Redesigning a nanobody against a Bacteroidales acyltransferase

The starting design is a 113-residue nanobody that rests mainly through its CDR1 and CDR3 loops on an acyltransferase from Bacteroidales. All structures and outcomes here are computed rather than measured, with each change judged by how a prediction rates the interface.

Target sequence: MKIVNRLKKNITIRGLYSLWREYFGLKRKQFGYVGERVVMIPPLNIDNPANVYLYGLNKIEHCTISASIAKFVMKYGAGSAEGLSVHTGNHMRVPGKYYRSIANDDKLNSGQNFDLDVIVEEDVWLGCNVTLLAGVTIGRSSTVAAGAVVTKSLPPYCICGGVPAKPIKFYWTIDQILEHEEKLYPLEERYTRQQLEEIFSRWEKK

Starting nanobody: QVQLVESGGGLVQPGRSLRLSCAASGYSLILNDVAWYRQAPGKQRELVASITSDGSTNYADSVKGRFTISRDNGKNTVYLQMNSLKPEDTAVYYCNVFFLPYWGQGTQVTVSS

Backbone model:
């Protein structure tokens, strides 16, 4: 056992183990949920697969997912090109302390939650090298352009991009969205015309 | 699976107060815009109050000055404090995360003598 512990402290041996883990060490049973038709293309750097939920018809490829406490969720039909980076946690800042010295009691006493779920809704397309930060939701059927850094939630049926990512353009009319919704979703899961009008109006005023 | 749970409704006399709660599993209420809606019998669902991720609030004219929306980031919970209740406030109250089509069961508020 002492020789094994010394090998675990060796940076080269740790590097080889980390590489093996990213290519071979993750099993579907370790995930919180993995639905049908999920494609996972290594290397996959996922710190806590129990907090990762892939509802089905998903793709992740060459990714880094940090979800130690809060969850990462990809709903049905959402997919990503290579290089997805997901971070569900934040660090607290306290005057007079280095952030690495902050104790769990300081976080609890702050009244703030620093670990927040990241949710990718149905039919979302994430371009390559997209970064998703803690607590964001990517709305149904949106596209996030390559290289975007998402710091706030994004509306549905929208092309979004940039650093920080912002809505750029709704790519369908409300009537086209309603037709799409009727073909894919049961009535209780569809956007209504009123909701879509509110979403379009809200974005246009900004 | 999305689960929005509204609570805190009930039967109250006019002029009294209630505090509604909205809790979510599967969604962050902290970094999303959240709204309260209500639906009276035979009427369409209407927006009552909203709070943005940065804390800005908005209210329907019919409730302005009487209702207050707030959130507790530590509990992933959004509240609607309803003061000086009127019979016209009788409805089922729903919370909703903006940009999402999902609704909970709602919580009934009845204001009656």
């Amino acid at each position: 056992m002492k020789i094994v512990n010394r090998l675990k402290k060796n940076i080269t041996i740790r590097g080889l183990y980390s590489l093996w883990r990213e290519y071979f060490g993750l099993k579907r049973k370790q995930f919180g949920y993995v639905g049908e038709r999920v494609v996972m293309i290594p290397p996959l750097n996922i710190d806590n697969p129990a907090n990762v939920y892939l509802y089905g018809l998903n793709k992740i490829e060459h990714c880094t997912i940090s979800a130690s406490i809060a969850k990462f969720v990809m709903k049905y039909g959402a997919g990503s090109a290579e290089g997805l980076s997901v971070h569900t946690g934040n660090h607290m800042r306290v005057p007079g302390k280095y952030y690495r010295s902050i104790a769990n009691d300081d976080k609890l006493n702050s009244g703030q939650n620093f670990d927040l779920d990241v949710i990718v809704e149905e039919d979302v397309w994430l371009g390559c090298n997209v970064t998703l930060l803690a607590g964001v939701t990517i709305g149904r059927s949106s596209t996030v352009a390559a290289g975007a850094v998402v710091t706030k939630s994004l509306p549905p049926y929208c092309i979004c991009g940039g650093v920080p990512a912002k809505p750029i353009k709704f790519y369908w009319t409300i009537d086209q969205i309603l037709e799409h919704e009727e073909k894919l979703y049961p009535l209780e899961e569809r956007y209504t015309r009123q909701q879509l009008e509110e979403i379009f109006s809200r974005w246009e005023k900004k | 699976q999305v689960q929005l749970v509204e609570s805190g409704g009930g039967l109250v006399q006019p002029g009294r107060s209630l505090r509604l709660s909205c809790a979510a599993s599967g969604y962050s209420l902290i970094l999303n815009d959240v709204a309260w809606y209500r639906q009276a019998p035979g009427k369409q669902r209407e927006l009552v109050a909203s709070i943005t991720s940065d804390g800005s609030t908005n209210y329907a004219d019919s409730v302005k000055g009487r209702f207050t929306i707030s959130r507790d980031n530590g509990k992933n919970t959004v509240y609607l404090q309803m003061n000086s209740l009127k019979p016209e406030d009788t409805a089922v109250y729903y919370c909703n995360v903006f940009f999402l089509p999902y609704w909970g069961q709602g919580t009934q508020v009845t204001v009656s003598s």

Numbering is sequential along each chain, not by an antibody scheme. In CDR1, binder Y27 hydrogen-bonds to target K75 and E121, while binder D33 forms a salt bridge with target R202. In CDR3, binder F99 lies between the target's loop residues P155 and P156 and its helical I199, and binder Y102 hydrogen-bonds to target E121 and E122. Each candidate is made from and compared with the working design, the best one so far.

1. What does F99Y, which adds a hydroxyl to a CDR3 ring, do? Prediction: The candidate ranks about the same and is not kept. Binder Y99 retains the old contacts and also reaches target S153 and L154, and a backbone hydrogen bond links binder R45 to target Q194. Extra contacts do not always make a better design.

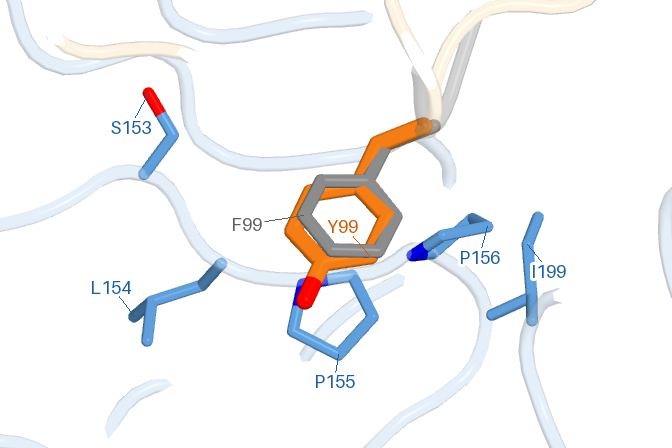
F99Y is shown with the old side chain gray, the new one orange, and target S153, L154, P155, P156 and I199 blue. Each close-up shows one of several predicted models, with close polar atoms joined by dashes; the text goes by what most predictions agree on, which may be fewer bonds.

2. What if the same tyrosine comes with a CDR2 lysine, in S56K + F99Y? Prediction: The pair comes out level, so the working design stands. Binder Y99 behaves as before, and position 56 has no lasting contact with the target as either serine or lysine.

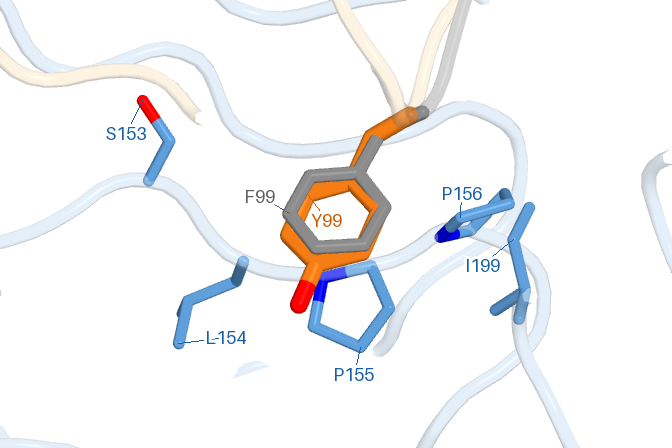
F99Y appears beside target S153, L154, P155, P156 and I199.

3. How does a branched aliphatic side chain fare there, in F99I? Prediction: It is predicted to bind better and becomes the working design. Binder I99 keeps target P155 and P156 and its backbone hydrogen bond to target Y191, while trading target I199 for T137, L154 and W203. The compact side chain probably fits this largely nonpolar pocket better than either ring.

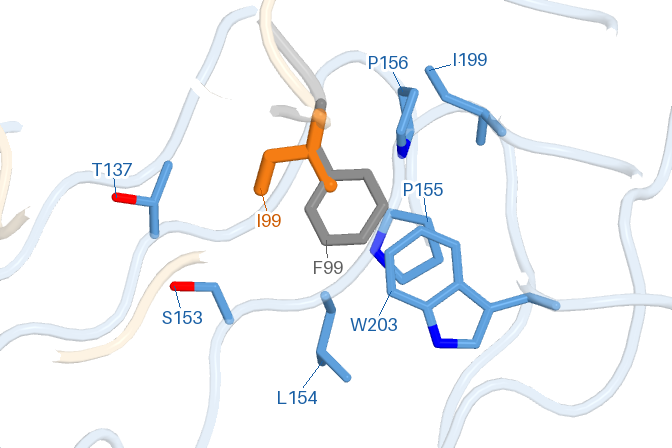
F99I is drawn among target T137, L154, P155, P156, I199 and W203.

4. What follows from removing a small CDR1 side chain with S28G? Prediction: The candidate ranks lower, and serine stays. Binder S28 rests against target G135, whereas glycine makes no steady contact. Added flexibility in the loop may also contribute.

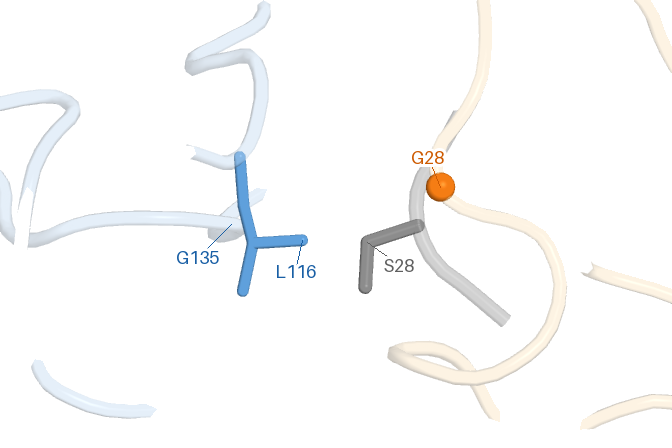
S28G is shown near target L116 and G135.

5. Does L31S, a smaller and more polar residue in CDR1, change anything? Prediction: It comes out ahead and is carried forward. Binder S31 still touches target G135, although the backbone hydrogen bond that L31 had formed with target S153 disappears, and binder I99 loses target L154. These contacts do not explain the gain.

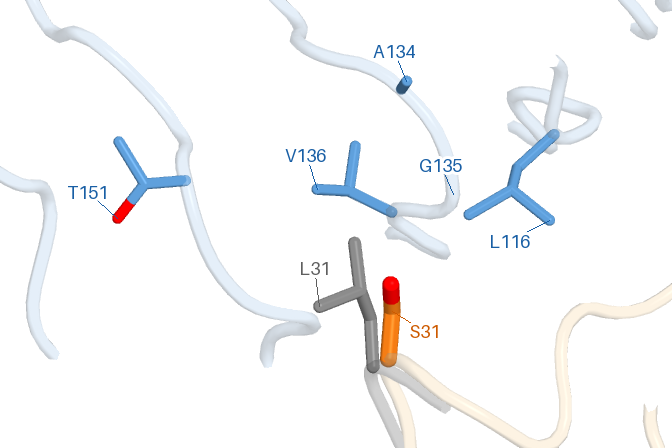
L31S appears with target L116, A134, G135, V136 and T151.

6. What happens when isoleucine gives way to its isomer in I99L? Prediction: The replacement is far inferior by the score and is dropped. Binder L99 keeps target P155 and W203 but exchanges target T137 and P156 for S153 and L154. Since size and hydrophobicity hardly change, the pocket seems sensitive to where the side chain branches.

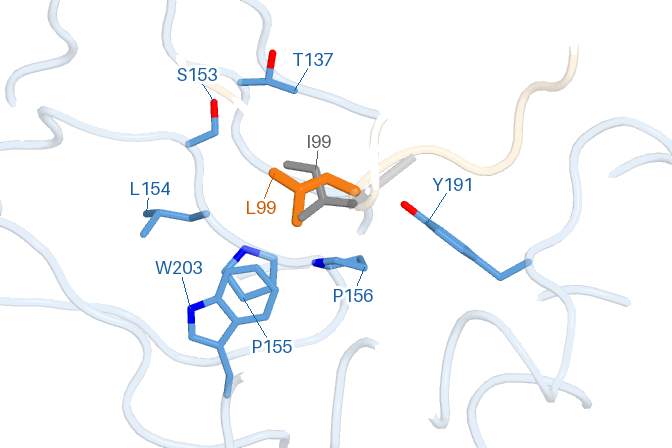
I99L is drawn with target T137, S153, L154, P155, P156 and W203.

7. How does N32F + Y102T, spanning CDR1 and CDR3, compare? Prediction: It ranks much lower, and neither replacement is kept. Binder F32 lies against target T137 and S153 but lacks asparagine's hydrogen bond to the latter. Binder T102 only grazes target E188, giving up tyrosine's hydrogen bonds to target K75, E121 and E122. The lost polar contacts are a plausible cause, but the two effects cannot be separated.

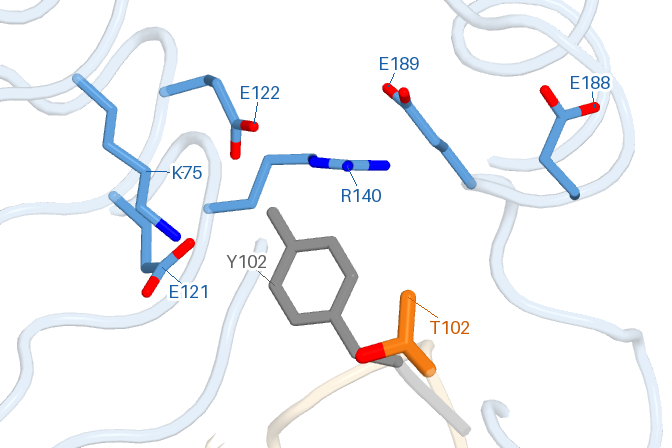
Y102T is shown with target K75, E121, E122, E188 and E189.

8. What does an aromatic ring bring to CDR3 in L100F? Prediction: This is expected to hurt greatly, so leucine remains. Binder F100 preserves the backbone hydrogen bond to target Q195 but loses leucine's contact with target E121, and binder F98 parts from target E198 and I199. The bulky ring may displace the loop.

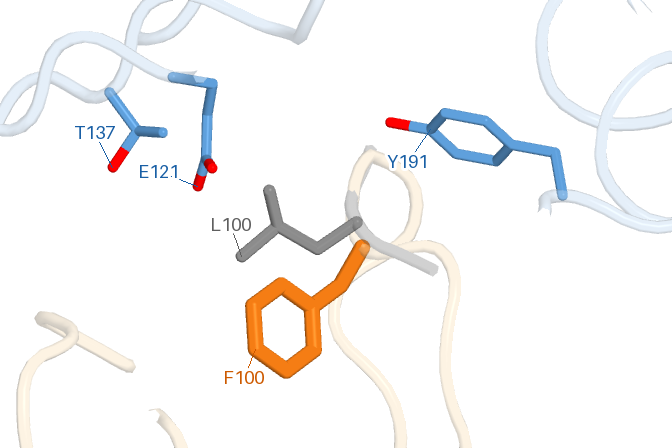
L100F appears beside target E121, T137 and Y191.

9. And what of exchanging a nearby ring for isoleucine, in F98I? Prediction: The ranking hardly moves, and the working design is unchanged. Binder F98 touches target E198, I199, R202 and W203, whereas I98 keeps only R202. A new hydrogen bond from binder S50 to that arginine may offset the reduced packing.

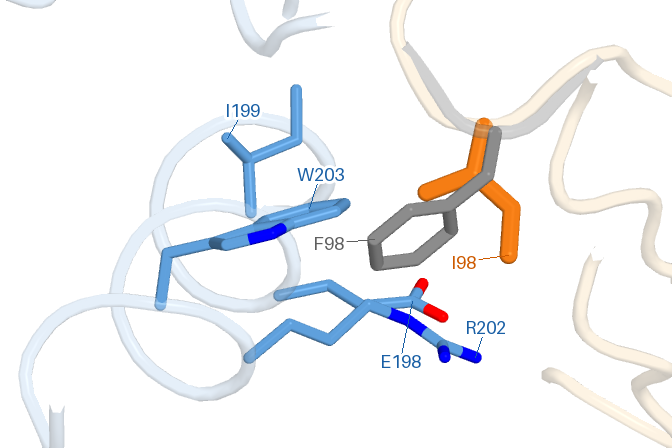
F98I is drawn against target E198, I199, R202 and W203.

10. How is a negative charge received in I99D? Prediction: The candidate is predicted to bind much worse and is discarded. Binder D99 gains a salt bridge with target R202 but leaves target T137, P155, P156 and W203, while binder D33 loses its own bridge to the same arginine. Relocating a salt bridge apparently cannot repay the lost nonpolar packing.

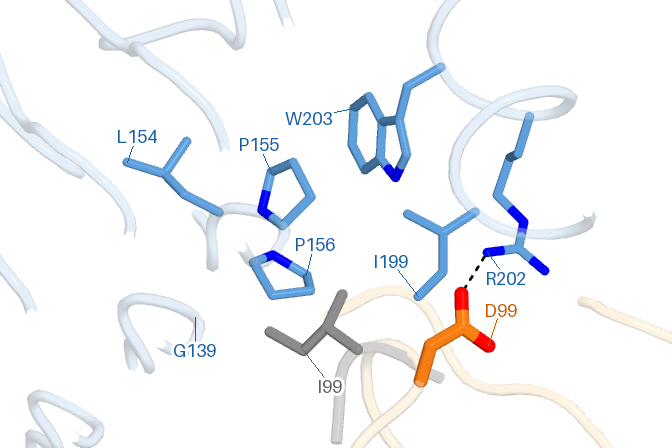
I99D is shown among target P155, P156, I199, R202 and W203.

11. What comes of two polar CDR1 replacements, G26S + I30N? Prediction: They make no clear difference and are left behind. Binder S26 only brushes target D117 and I119, as glycine does. Binder N30 loses isoleucine's contact with target L116, which may therefore matter little.

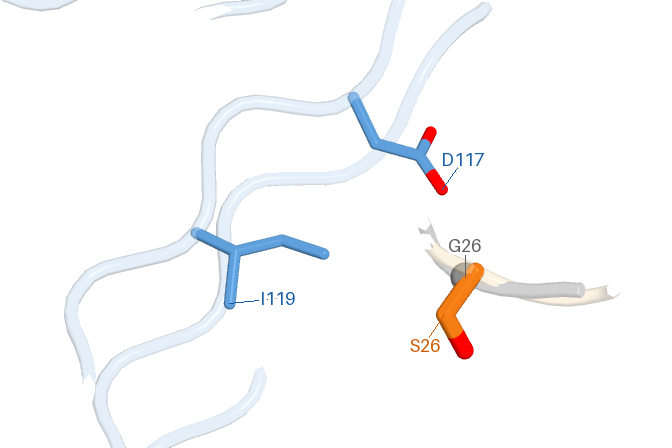
G26S appears near target D117 and I119.

12. Where does L100G, which removes a CDR3 side chain, land? Prediction: It comes out far behind and is not adopted. The backbone hydrogen bond to target Q195 survives, but the contact with target E121 goes. Binder Y27 also loses its hydrogen bond to target K75, suggesting that the side chain at 100 helps organize its neighbors.

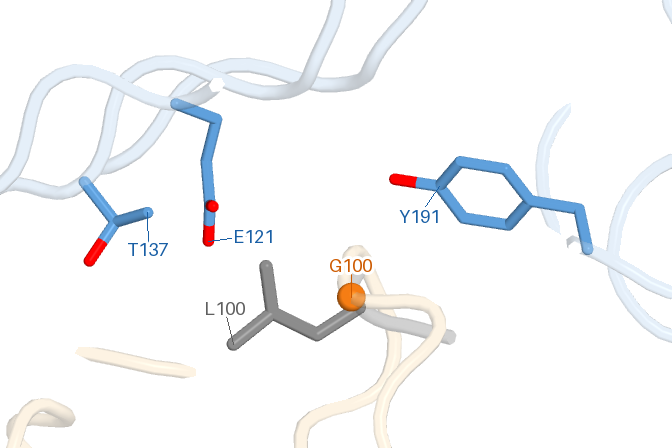
L100G is drawn with target E121, T137 and Y191.

13. What is the effect of deleting a CDR1 hydroxyl with Y27F? Prediction: The result is inferior by the score, and tyrosine stays. Binder F27 cannot make the hydrogen bonds to target K75 and E121, and it only skims target I119. A wholly nonpolar ring seems poorly suited to this charged pair.

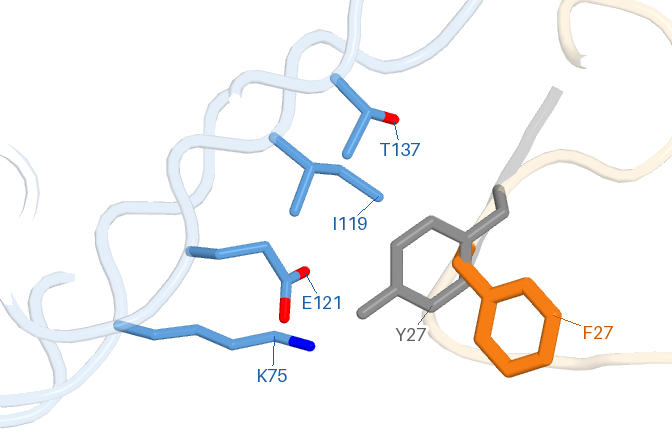
Y27F is shown beside target K75, I119, E121 and T137.

14. How does G26L + F98I, with an aliphatic residue in each of two loops, perform? Prediction: It ranks higher and becomes the working design. Binder L26 settles against the target's strand residue I119, which glycine scarcely reaches. Binder I98 keeps target R202 and W203 but gives up target E198 and I199, and binder N32 gains a hydrogen bond to target T137. Because F98I alone is neutral, the gain probably comes from G26L, by itself or in cooperation with it.

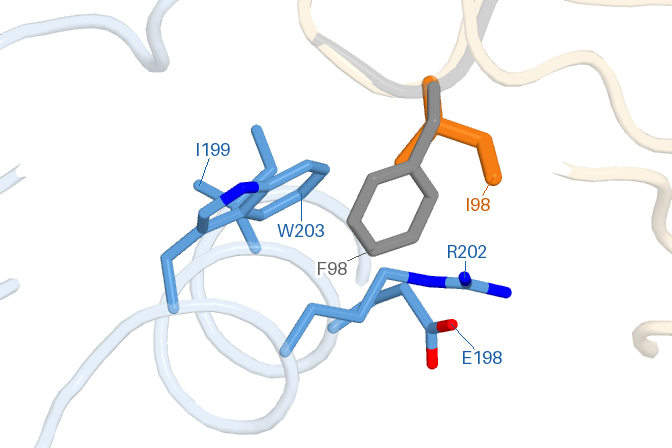
F98I appears with target E198, I199, R202 and W203.

15. What if CDR1 loses a ring and CDR2 gains a charge, in Y27G + S53R? Prediction: The candidate roughly ties and is not kept. Binder G27 swaps all the tyrosine's contacts for a backbone hydrogen bond to target D117. Binder R53 lies along target K152, which serine hardly meets, and hydrogen-bonds to the backbone of target T151. These gains may compensate, although neither replacement is tested alone.

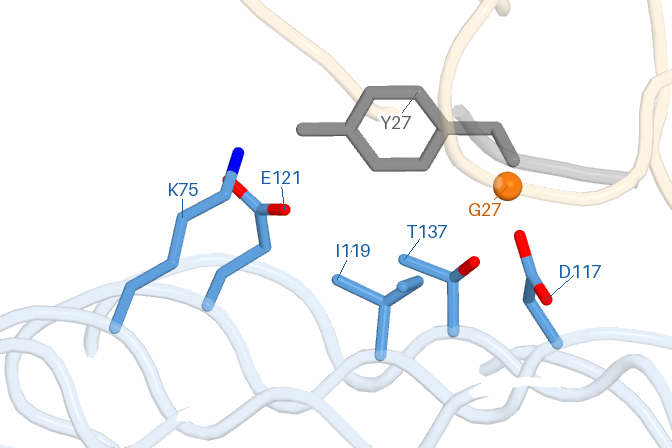
Y27G is drawn among target K75, D117, I119, E121 and T137.

16. How do alanine and glutamine fare in S53A + L100Q? Prediction: Binding is expected to be about the same, and the working design stands. Binder A53 loses a faint contact with target K152. Binder Q100 trades leucine's packing and backbone hydrogen bond for light contact with target E121, Y191 and Q195. Being near leucine in size, glutamine may fill the space better than glycine or phenylalanine, though those were tried in an earlier design.

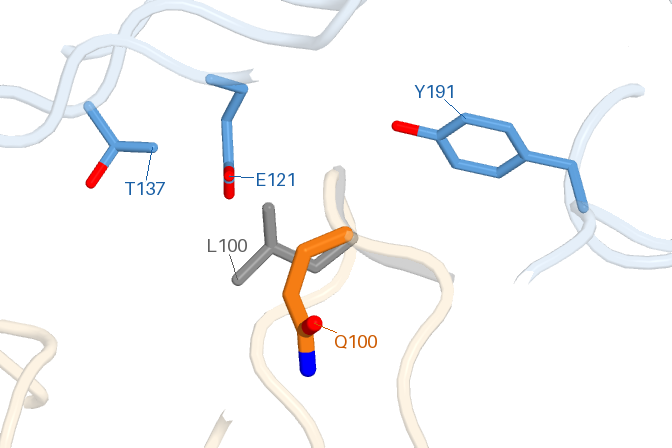
L100Q is shown near target E121, T137 and Y191.

The best design overall is candidate 14, which carries G26L + L31S + F98I + F99I. It ranks far higher than the start, and its interface is predicted with confidence.

Final nanobody: QVQLVESGGGLVQPGRSLRLSCAASLYSLISNDVAWYRQAPGKQRELVASITSDGSTNYADSVKGRFTISRDNGKNTVYLQMNSLKPEDTAVYYCNVIILPYWGQGTQVTVSS

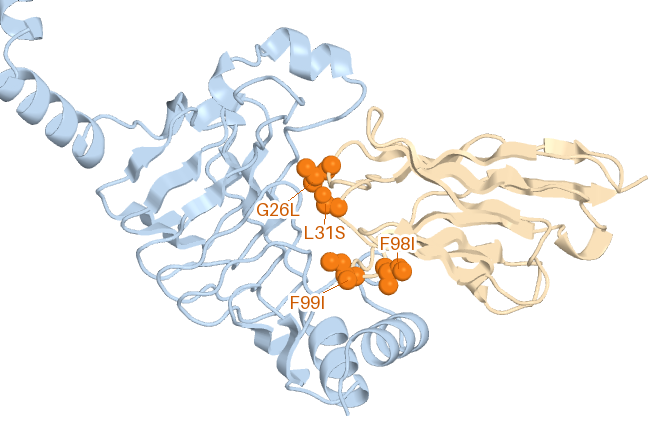
The final complex shows the target in pale blue and the binder in pale orange, with side chains that differ from the start as orange spheres.

Against this target, the predictions favor a closely fitted CDR3. Binder position 99 does best as isoleucine, lodged among target T137, P155, P156 and W203. Binder position 100 suits a medium-sized side chain such as leucine, with glutamine apparently tolerated, while 98 accepts isoleucine or phenylalanine against the target helix. In CDR1, the predictions favor leucine at 26 to reach target I119, and serines at 28 and 31 beside target G135.

The best model also keeps hydrogen bonds from binder Y27 to target K75 and E121, binder N32 to target T137 and S153, and binder Y102 to target E122, although Y27 can give way to glycine alongside S53R. In the binder, the predictions disfavor leucine or aspartate at 99, glycine or phenylalanine at 100, and N32F + Y102T most strongly, followed by phenylalanine at 27 and glycine at 28.